# Shaping an antibody against a MurR/RpiR regulator

A lone tryptophan sits on a helix of the target, a MurR/RpiR family transcriptional regulator from Enterococcus, possibly just one domain of it. Near it lie an acidic loop and a patch rich in aromatic residues. The binder is an antibody Fv. All structures, and all verdicts on whether binding rises, falls or holds, are computed rather than measured.

Target: MLFLTYDPQLNPTELEIYKYISHNIEKVPYMTIRELADEIHFSKTAIWRFCQKFECEGYTDFKFKLKNYLSERKKNSPTKIFR

Starting binder: VH: QVQLVQSGAEVKKPGSSVKVSCKASGGSFSRKQLGWVRQAPGQGLEWVGSVTPFFQFKNYARKFQGRVTITADKSSNIAYMELTSLRFEDTAVYYCARIKLTDGDPDTLKADPVIDVWGQGTTVTVSS VL: QSALTQPPSASGSPGQSVTISCTGTYNDIVRYNYVSWYQQHAGKVPKLMIFEDSKRPSGVPDRFSGSKSGNTASLTVSGLQAEDEADYYCSSYISSIYSFVFGGGTKLTVL

Binder residues carry HC (heavy chain) or LC (light chain); unprefixed residues are the target's. Numbering is sequential along each chain. Each trial modifies the reference, the best design so far, and is compared with it.

## Trial 1: HC D105G + HC P106N + HC L109F + LC Y98F

In CDR-H3, HC Asp105 and HC Pro106 graze Trp48, while HC Leu109 rests against it and hydrogen-bonds through the backbone. LC Tyr98, in CDR-L3, lies against Phe64 and Lys65. Would you expect these substitutions to destabilise the complex?

Prediction: Yes, severely. The variant has no reliable placement, so its contacts are unknown. Exchanging proline and adding glycine may loosen CDR-H3.

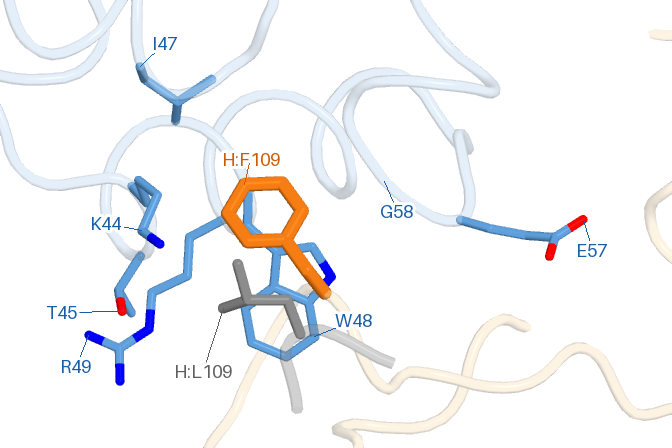
HC L109F is overlaid on the reference pose near Lys44 and Trp48, with the old side chain gray, the new one orange and the target blue. Dashes in these pictures mark polar contacts in a single prediction; the text goes by what most predictions agree on, which may be fewer bonds.

## Trial 2: HC G104S + HC P113G + LC Y98R

HC Gly104 brushes Trp48, HC Pro113 leans on Glu57, and LC Tyr98 meets Phe64 and Lys65. Does binding rise?

Prediction: No, it falls sharply, and the docking becomes uncertain. Lost proline rigidity or an arginine beside Lys65 could be responsible.

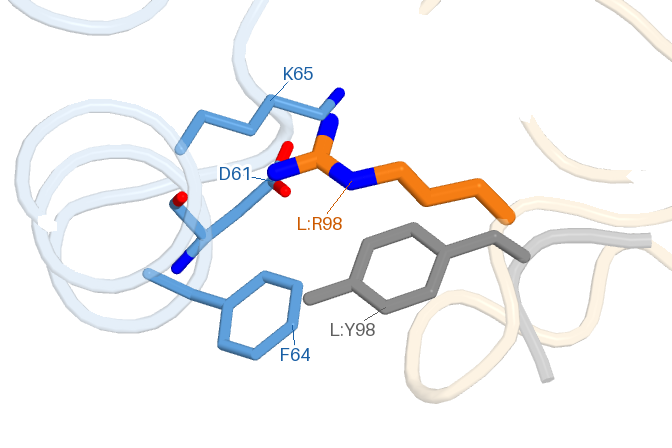
LC Y98R is overlaid on the reference pose near Asp61, Phe64 and Lys65.

## Trial 3: HC K32N + HC F55V + HC P106N + HC A111F

HC Lys32, in CDR-H1, forms a salt bridge with Glu55. HC Phe55, in CDR-H2, nestles among Phe3, Cys56, Phe62, Lys65, Leu66 and Tyr69. HC Pro106 and HC Ala111 skim Trp48. Is the effect on affinity enhancing, neutral or detrimental?

Prediction: Strongly detrimental. No dependable arrangement emerges. Asparagine cannot keep the salt bridge, and valine probably underfills the aromatic patch.

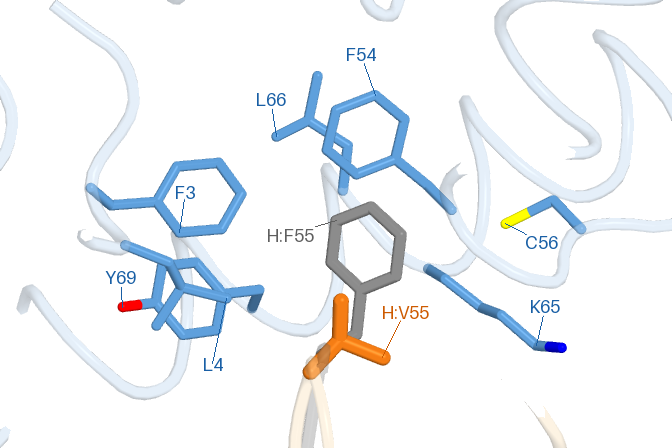
HC F55V is overlaid on the reference pose near Phe3, Leu66 and Tyr69.

## Trial 4: HC L109G + HC P113S + LC R31S

HC Leu109 contacts Trp48 and HC Pro113 contacts Glu57, while LC Arg31, in CDR-L1, has no lasting partner. Is this a better, worse or equivalent binder?

Prediction: A much worse binder, without a settled position. Both HC substitutions remove nonpolar surface and add flexibility, possibly unsettling CDR-H3.

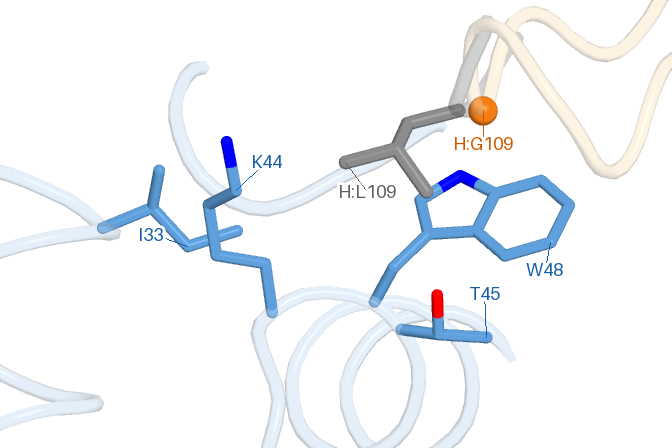
HC L109G is overlaid on the reference pose near Lys44 and Trp48.

## Trial 5: HC R31K + HC I99V + HC T102L

HC Arg31 lies against Asp7. In CDR-H3, HC Ile99 just reaches Glu55, and HC Thr102 just reaches Gln52. How is binding affected?

Prediction: Very negatively. The complex cannot be modelled with confidence, and the modest original contacts do not explain so large a loss.

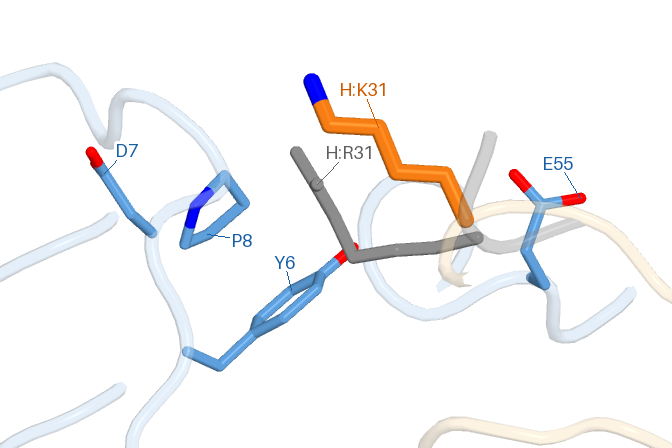
HC R31K is overlaid on the reference pose near Tyr6 and Asp7.

## Trial 6: HC T52I + HC F57R + HC I99T + HC T102V

In CDR-H2, HC Thr52 grazes Lys65, and HC Phe57 covers Phe64, Lys65 and Asn68. HC Ile99 and HC Thr102 lightly touch Glu55 and Gln52, respectively. Would you expect a less stable complex?

Prediction: Yes, far less stable, with no trustworthy pose. Arginine may suit this surface poorly, giving up ring contact with Phe64 and bringing positive charge toward Lys65.

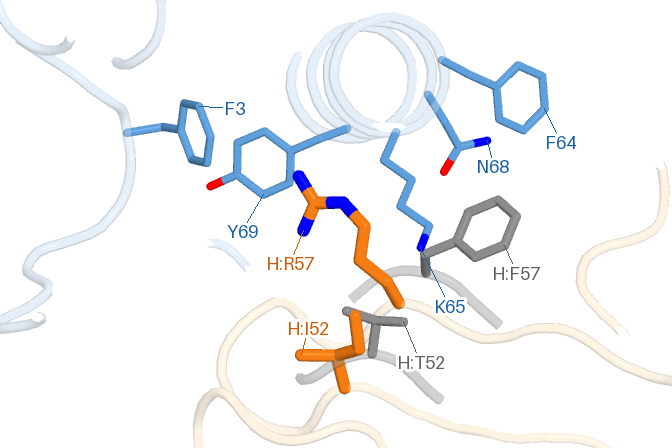
HC F57R + HC T52I are overlaid on the reference pose near Phe64, Lys65 and Asn68.

## Trial 7: HC T52H + HC T102A + HC D103S + HC G104Y

The old contacts are all faint: HC Thr52 with Lys65, HC Thr102 and HC Asp103 with Gln52, and HC Asp103 and HC Gly104 with Trp48. Does binding rise?

Prediction: No, it falls. The new contacts are unresolved, but tyrosine may disturb a bend that needs glycine's flexibility.

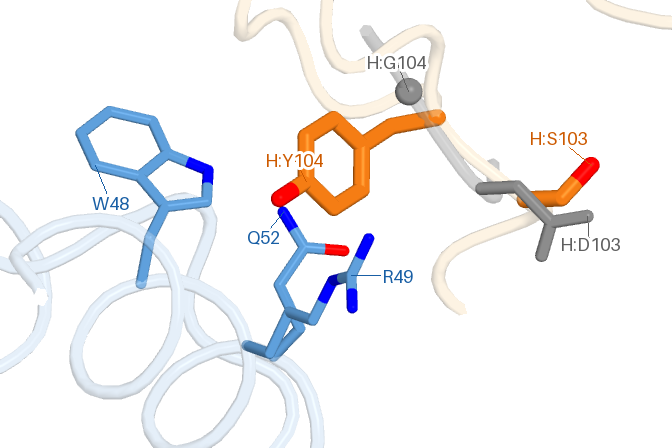
HC G104Y + HC D103S are shown with Trp48, Arg49 and Gln52.

## Trial 8: HC I99V + HC D103R + HC L109G + LC R31S

HC Ile99 skims Glu55, HC Asp103 skims Trp48 and Gln52, and HC Leu109 sits against Trp48. LC Arg31 makes no steady contact. Is the effect on affinity enhancing, neutral or detrimental?

Prediction: Neutral, so the reference stays. HC Arg103 rests on Arg49, despite their like charges, and makes backbone hydrogen bonds to Arg49 and Gln52. This may offset the weakened hold of HC Gly109 on Trp48. Neither HC Val99 nor LC Ser31 engages the target.

HC L109G + LC R31S are tolerated here, which casts suspicion on HC P113S in trial 4, unless HC Arg103 is compensating.

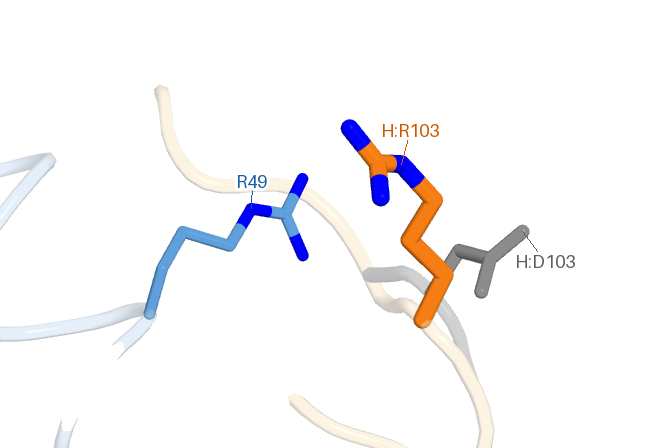
HC D103R is shown with Arg49.

## Trial 9: HC I99V + HC L101E + HC G104K + HC D105H

HC Leu101 lies across Gln52, Glu55, Cys56 and Glu57. HC Ile99 brushes Glu55, while HC Gly104 and HC Asp105 brush Trp48. Is this a better, worse or equivalent binder?

Prediction: A much worse binder, whose orientation is unclear. A glutamate introduced beside Glu55 and Glu57 is probably repelled.

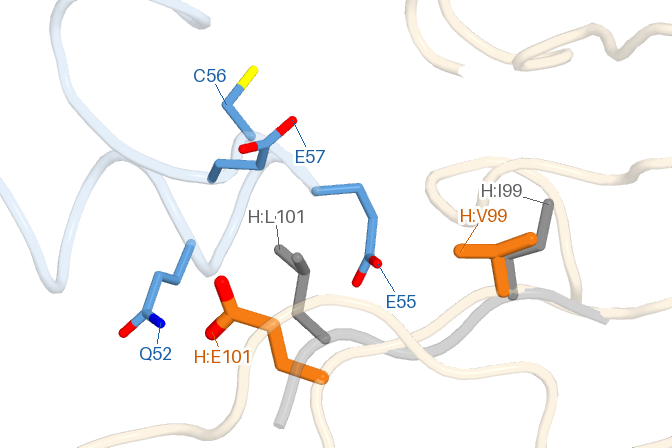
HC L101E + HC I99V are overlaid on the reference pose near Glu55, Cys56 and Glu57.

## Trial 10: HC F54Y + HC F55H + HC G104L + LC Y98K

HC Phe54 touches Leu4 and the target's own Phe54, and HC Phe55 fills the aromatic patch. HC Gly104 grazes Trp48, and LC Tyr98 adjoins Phe64 and Lys65. How is binding affected?

Prediction: Very negatively, with no convincing placement. More polar side chains probably suit this oily surface poorly, though the lost glycine could also matter.

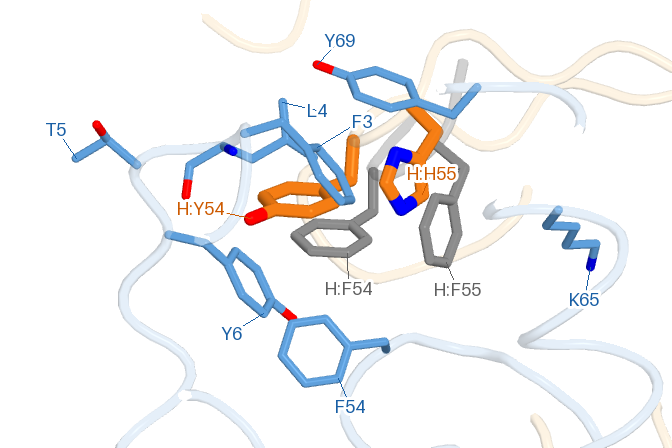
HC F55H + HC F54Y are overlaid on the reference pose near Phe3, Leu4 and Tyr69.

## Trial 11: HC L101V + HC D103R + HC L109M

HC Leu101 spans Gln52 and the acidic loop, HC Asp103 skims Trp48 and Gln52, and HC Leu109 holds Trp48. Would you expect these substitutions to destabilise the complex?

Prediction: No, it is likely stabilised, and all three enter the new reference. HC Met109 keeps the Trp48 contact and backbone hydrogen bond while also reaching Lys44. HC Arg103 again makes backbone hydrogen bonds to Arg49 and Gln52. HC Val101 covers less of the loop but gains a backbone hydrogen bond to Glu55. Elsewhere, HC Thr102 bonds to Gln52 and HC Phe54 reaches Leu2, while HC Phe55 loses Tyr69.

Compared with trial 8, the gain may come from adding hydrogen bonds while keeping a hydrophobic side chain against Trp48.

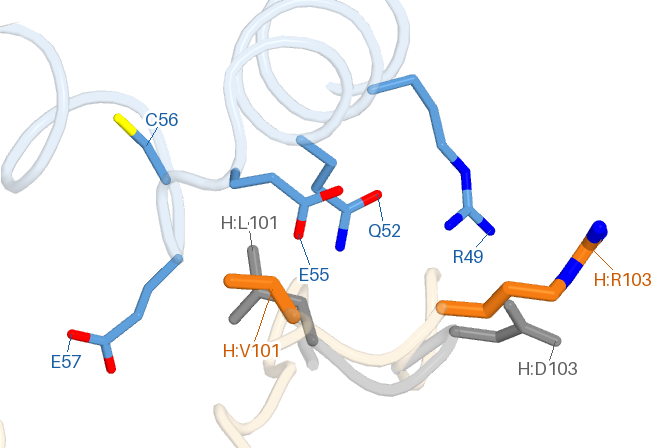
HC L101V + HC D103R are shown with Arg49, Gln52 and Glu55.

## Trial 12: HC Q33R + HC I99L + HC V101L + HC A111S

HC Gln33, in CDR-H1, grazes Lys65, and HC Ile99 grazes Glu55. HC Val101 contacts Glu55 and Cys56, while HC Ala111 skims Trp48, Gln52 and Glu57. Does binding rise?

Prediction: Yes, it rises, and this variant becomes the reference. HC Arg33 forms a salt bridge with Glu57. HC Ser111 hydrogen-bonds to Gln52 and pairs backbone to backbone with Glu57. The restored HC Leu101 regains its wider footprint, while HC Leu99 remains peripheral.

LC Tyr93 replaces LC Ser95 as a hydrogen-bond partner of Glu57, LC Tyr98 also reaches Glu57, and HC Phe55 recovers Tyr69. Better pairing of Glu57's charge and backbone plausibly explains the gain, though no substitution is isolated.

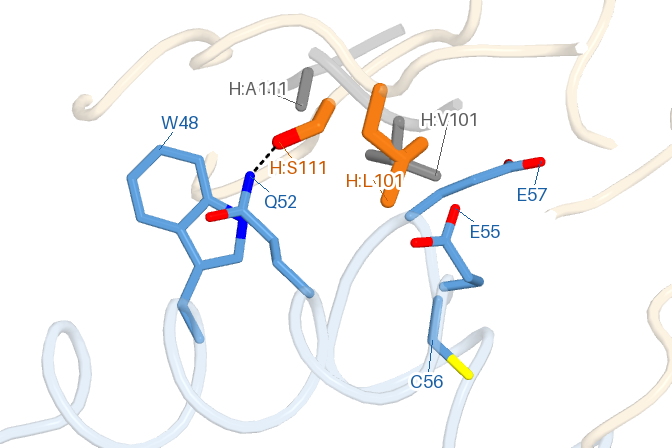
HC V101L + HC A111S are shown with Gln52, Glu55 and Glu57.

## Trial 13: HC L99V + HC T108S + HC M109L + HC S111A

HC Leu99 brushes Glu55, and HC Thr108 has no steady partner. HC Met109 touches Lys44 and Trp48, and HC Ser111 bonds to Gln52 and Glu57. Is the effect on affinity enhancing, neutral or detrimental?

Prediction: Detrimental. HC Leu109 keeps Trp48 but loses Lys44, and HC Ala111 makes neither of serine's hydrogen bonds. HC Arg33, although unchanged, loses its salt bridge. New contacts with Tyr6 and Pro8, and a recovered bond from LC Ser95 to Glu57, apparently do not compensate. The contacts around Glu57 seem to depend on one another.

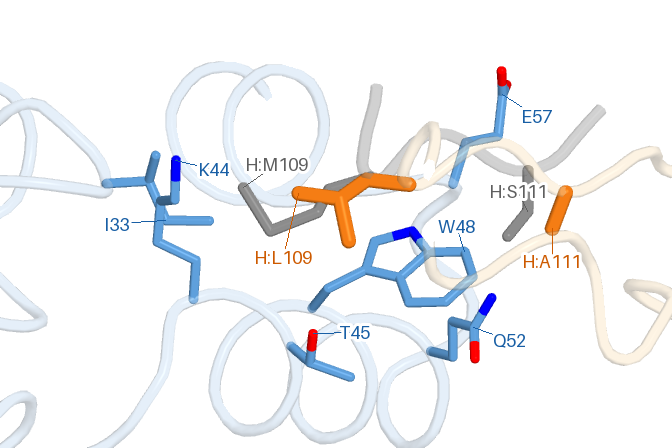
HC M109L + HC S111A are shown with Lys44, Trp48, Gln52 and Glu57.

## Trial 14: HC L99I + HC D105E + LC Y98K

HC Leu99 skims Glu55, and HC Asp105 skims Trp48. LC Tyr98 now lies against Glu57, Asp61 and Phe64 and hydrogen-bonds to Asp61. Is this a better, worse or equivalent binder?

Prediction: A much worse binder, with uncertain docking. The HC substitutions are conservative, so the lost tyrosine is the likeliest cause. Lysine could complement the nearby acids but offers Phe64 no ring.

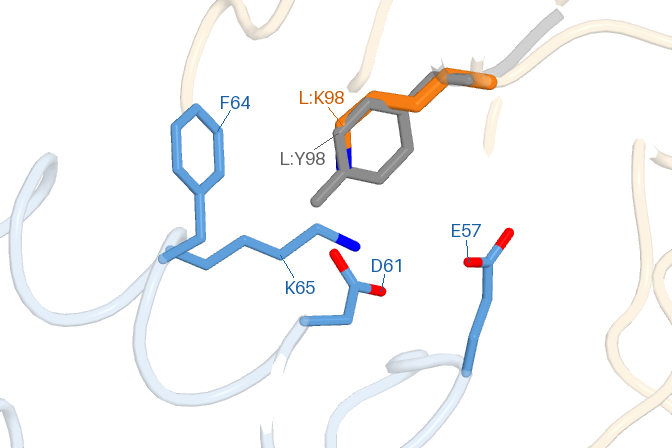
LC Y98K is shown with Glu57, Asp61 and Phe64.

## Trial 15: HC R103K + HC G104P + HC P113K + LC Y93F

HC Arg103 makes backbone hydrogen bonds to Arg49 and Gln52, and HC Gly104 grazes Trp48. HC Pro113 and LC Tyr93 flank Glu57, with the tyrosine hydrogen-bonding to it. How is binding affected?

Prediction: Very negatively, and no reliable pose remains. Phenylalanine lacks the hydroxyl for Glu57, and adding one proline while removing another probably reshapes CDR-H3.

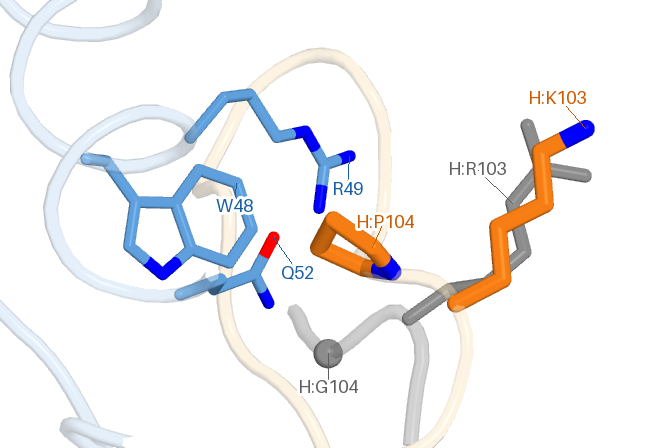
HC R103K + HC G104P are overlaid on the reference pose near Trp48, Arg49 and Gln52.

## What the predictions favor

The best design comes from trial 12 and differs from the start by HC Q33R + HC I99L + HC D103R + HC L109M + HC A111S. It is predicted to bind far better than the start, with moderate confidence in the modelled interface.

Final binder: VH: QVQLVQSGAEVKKPGSSVKVSCKASGGSFSRKRLGWVRQAPGQGLEWVGSVTPFFQFKNYARKFQGRVTITADKSSNIAYMELTSLRFEDTAVYYCARLKLTRGDPDTMKSDPVIDVWGQGTTVTVSS VL: QSALTQPPSASGSPGQSVTISCTGTYNDIVRYNYVSWYQQHAGKVPKLMIFEDSKRPSGVPDRFSGSKSGNTASLTVSGLQAEDEADYYCSSYISSIYSFVFGGGTKLTVL

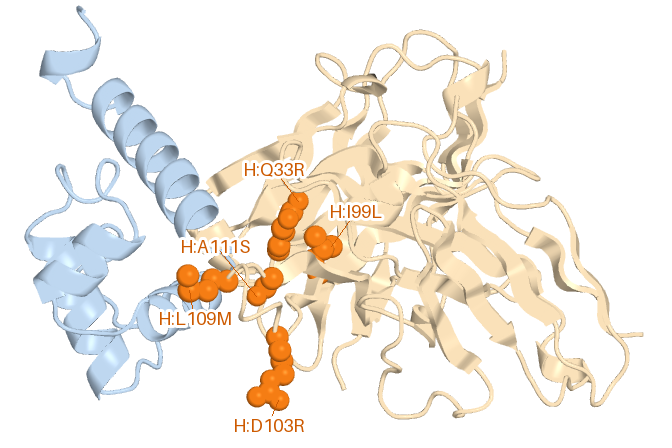
The final complex shows the target in pale blue, the binder in pale orange and the side chains that differ from the start as orange spheres.

At the acidic loop, the predictions favor positive partners: HC Lys32 for Glu55 and HC Arg33 for Glu57. Hydroxyls at HC Ser111 and LC Tyr93 bond to Gln52 and Glu57, and a nonpolar residue at HC 101 covers the loop. On the tryptophan's helix, they favor the long, hydrophobic HC Met109 against Trp48 and Lys44, with HC Arg103 making backbone hydrogen bonds to Arg49 and Gln52. Around Phe62, Phe64 and Tyr69, they favor the rings of HC Phe55, HC Phe57 and LC Tyr98, with HC Phe54 against Phe3 nearby.

They disfavor an acid at HC 101, small or charged replacements for those rings, and replacement of HC Gly104 or HC Pro113, which may maintain the shape of CDR-H3. Because substitutions always come in groups, each preference remains an inference.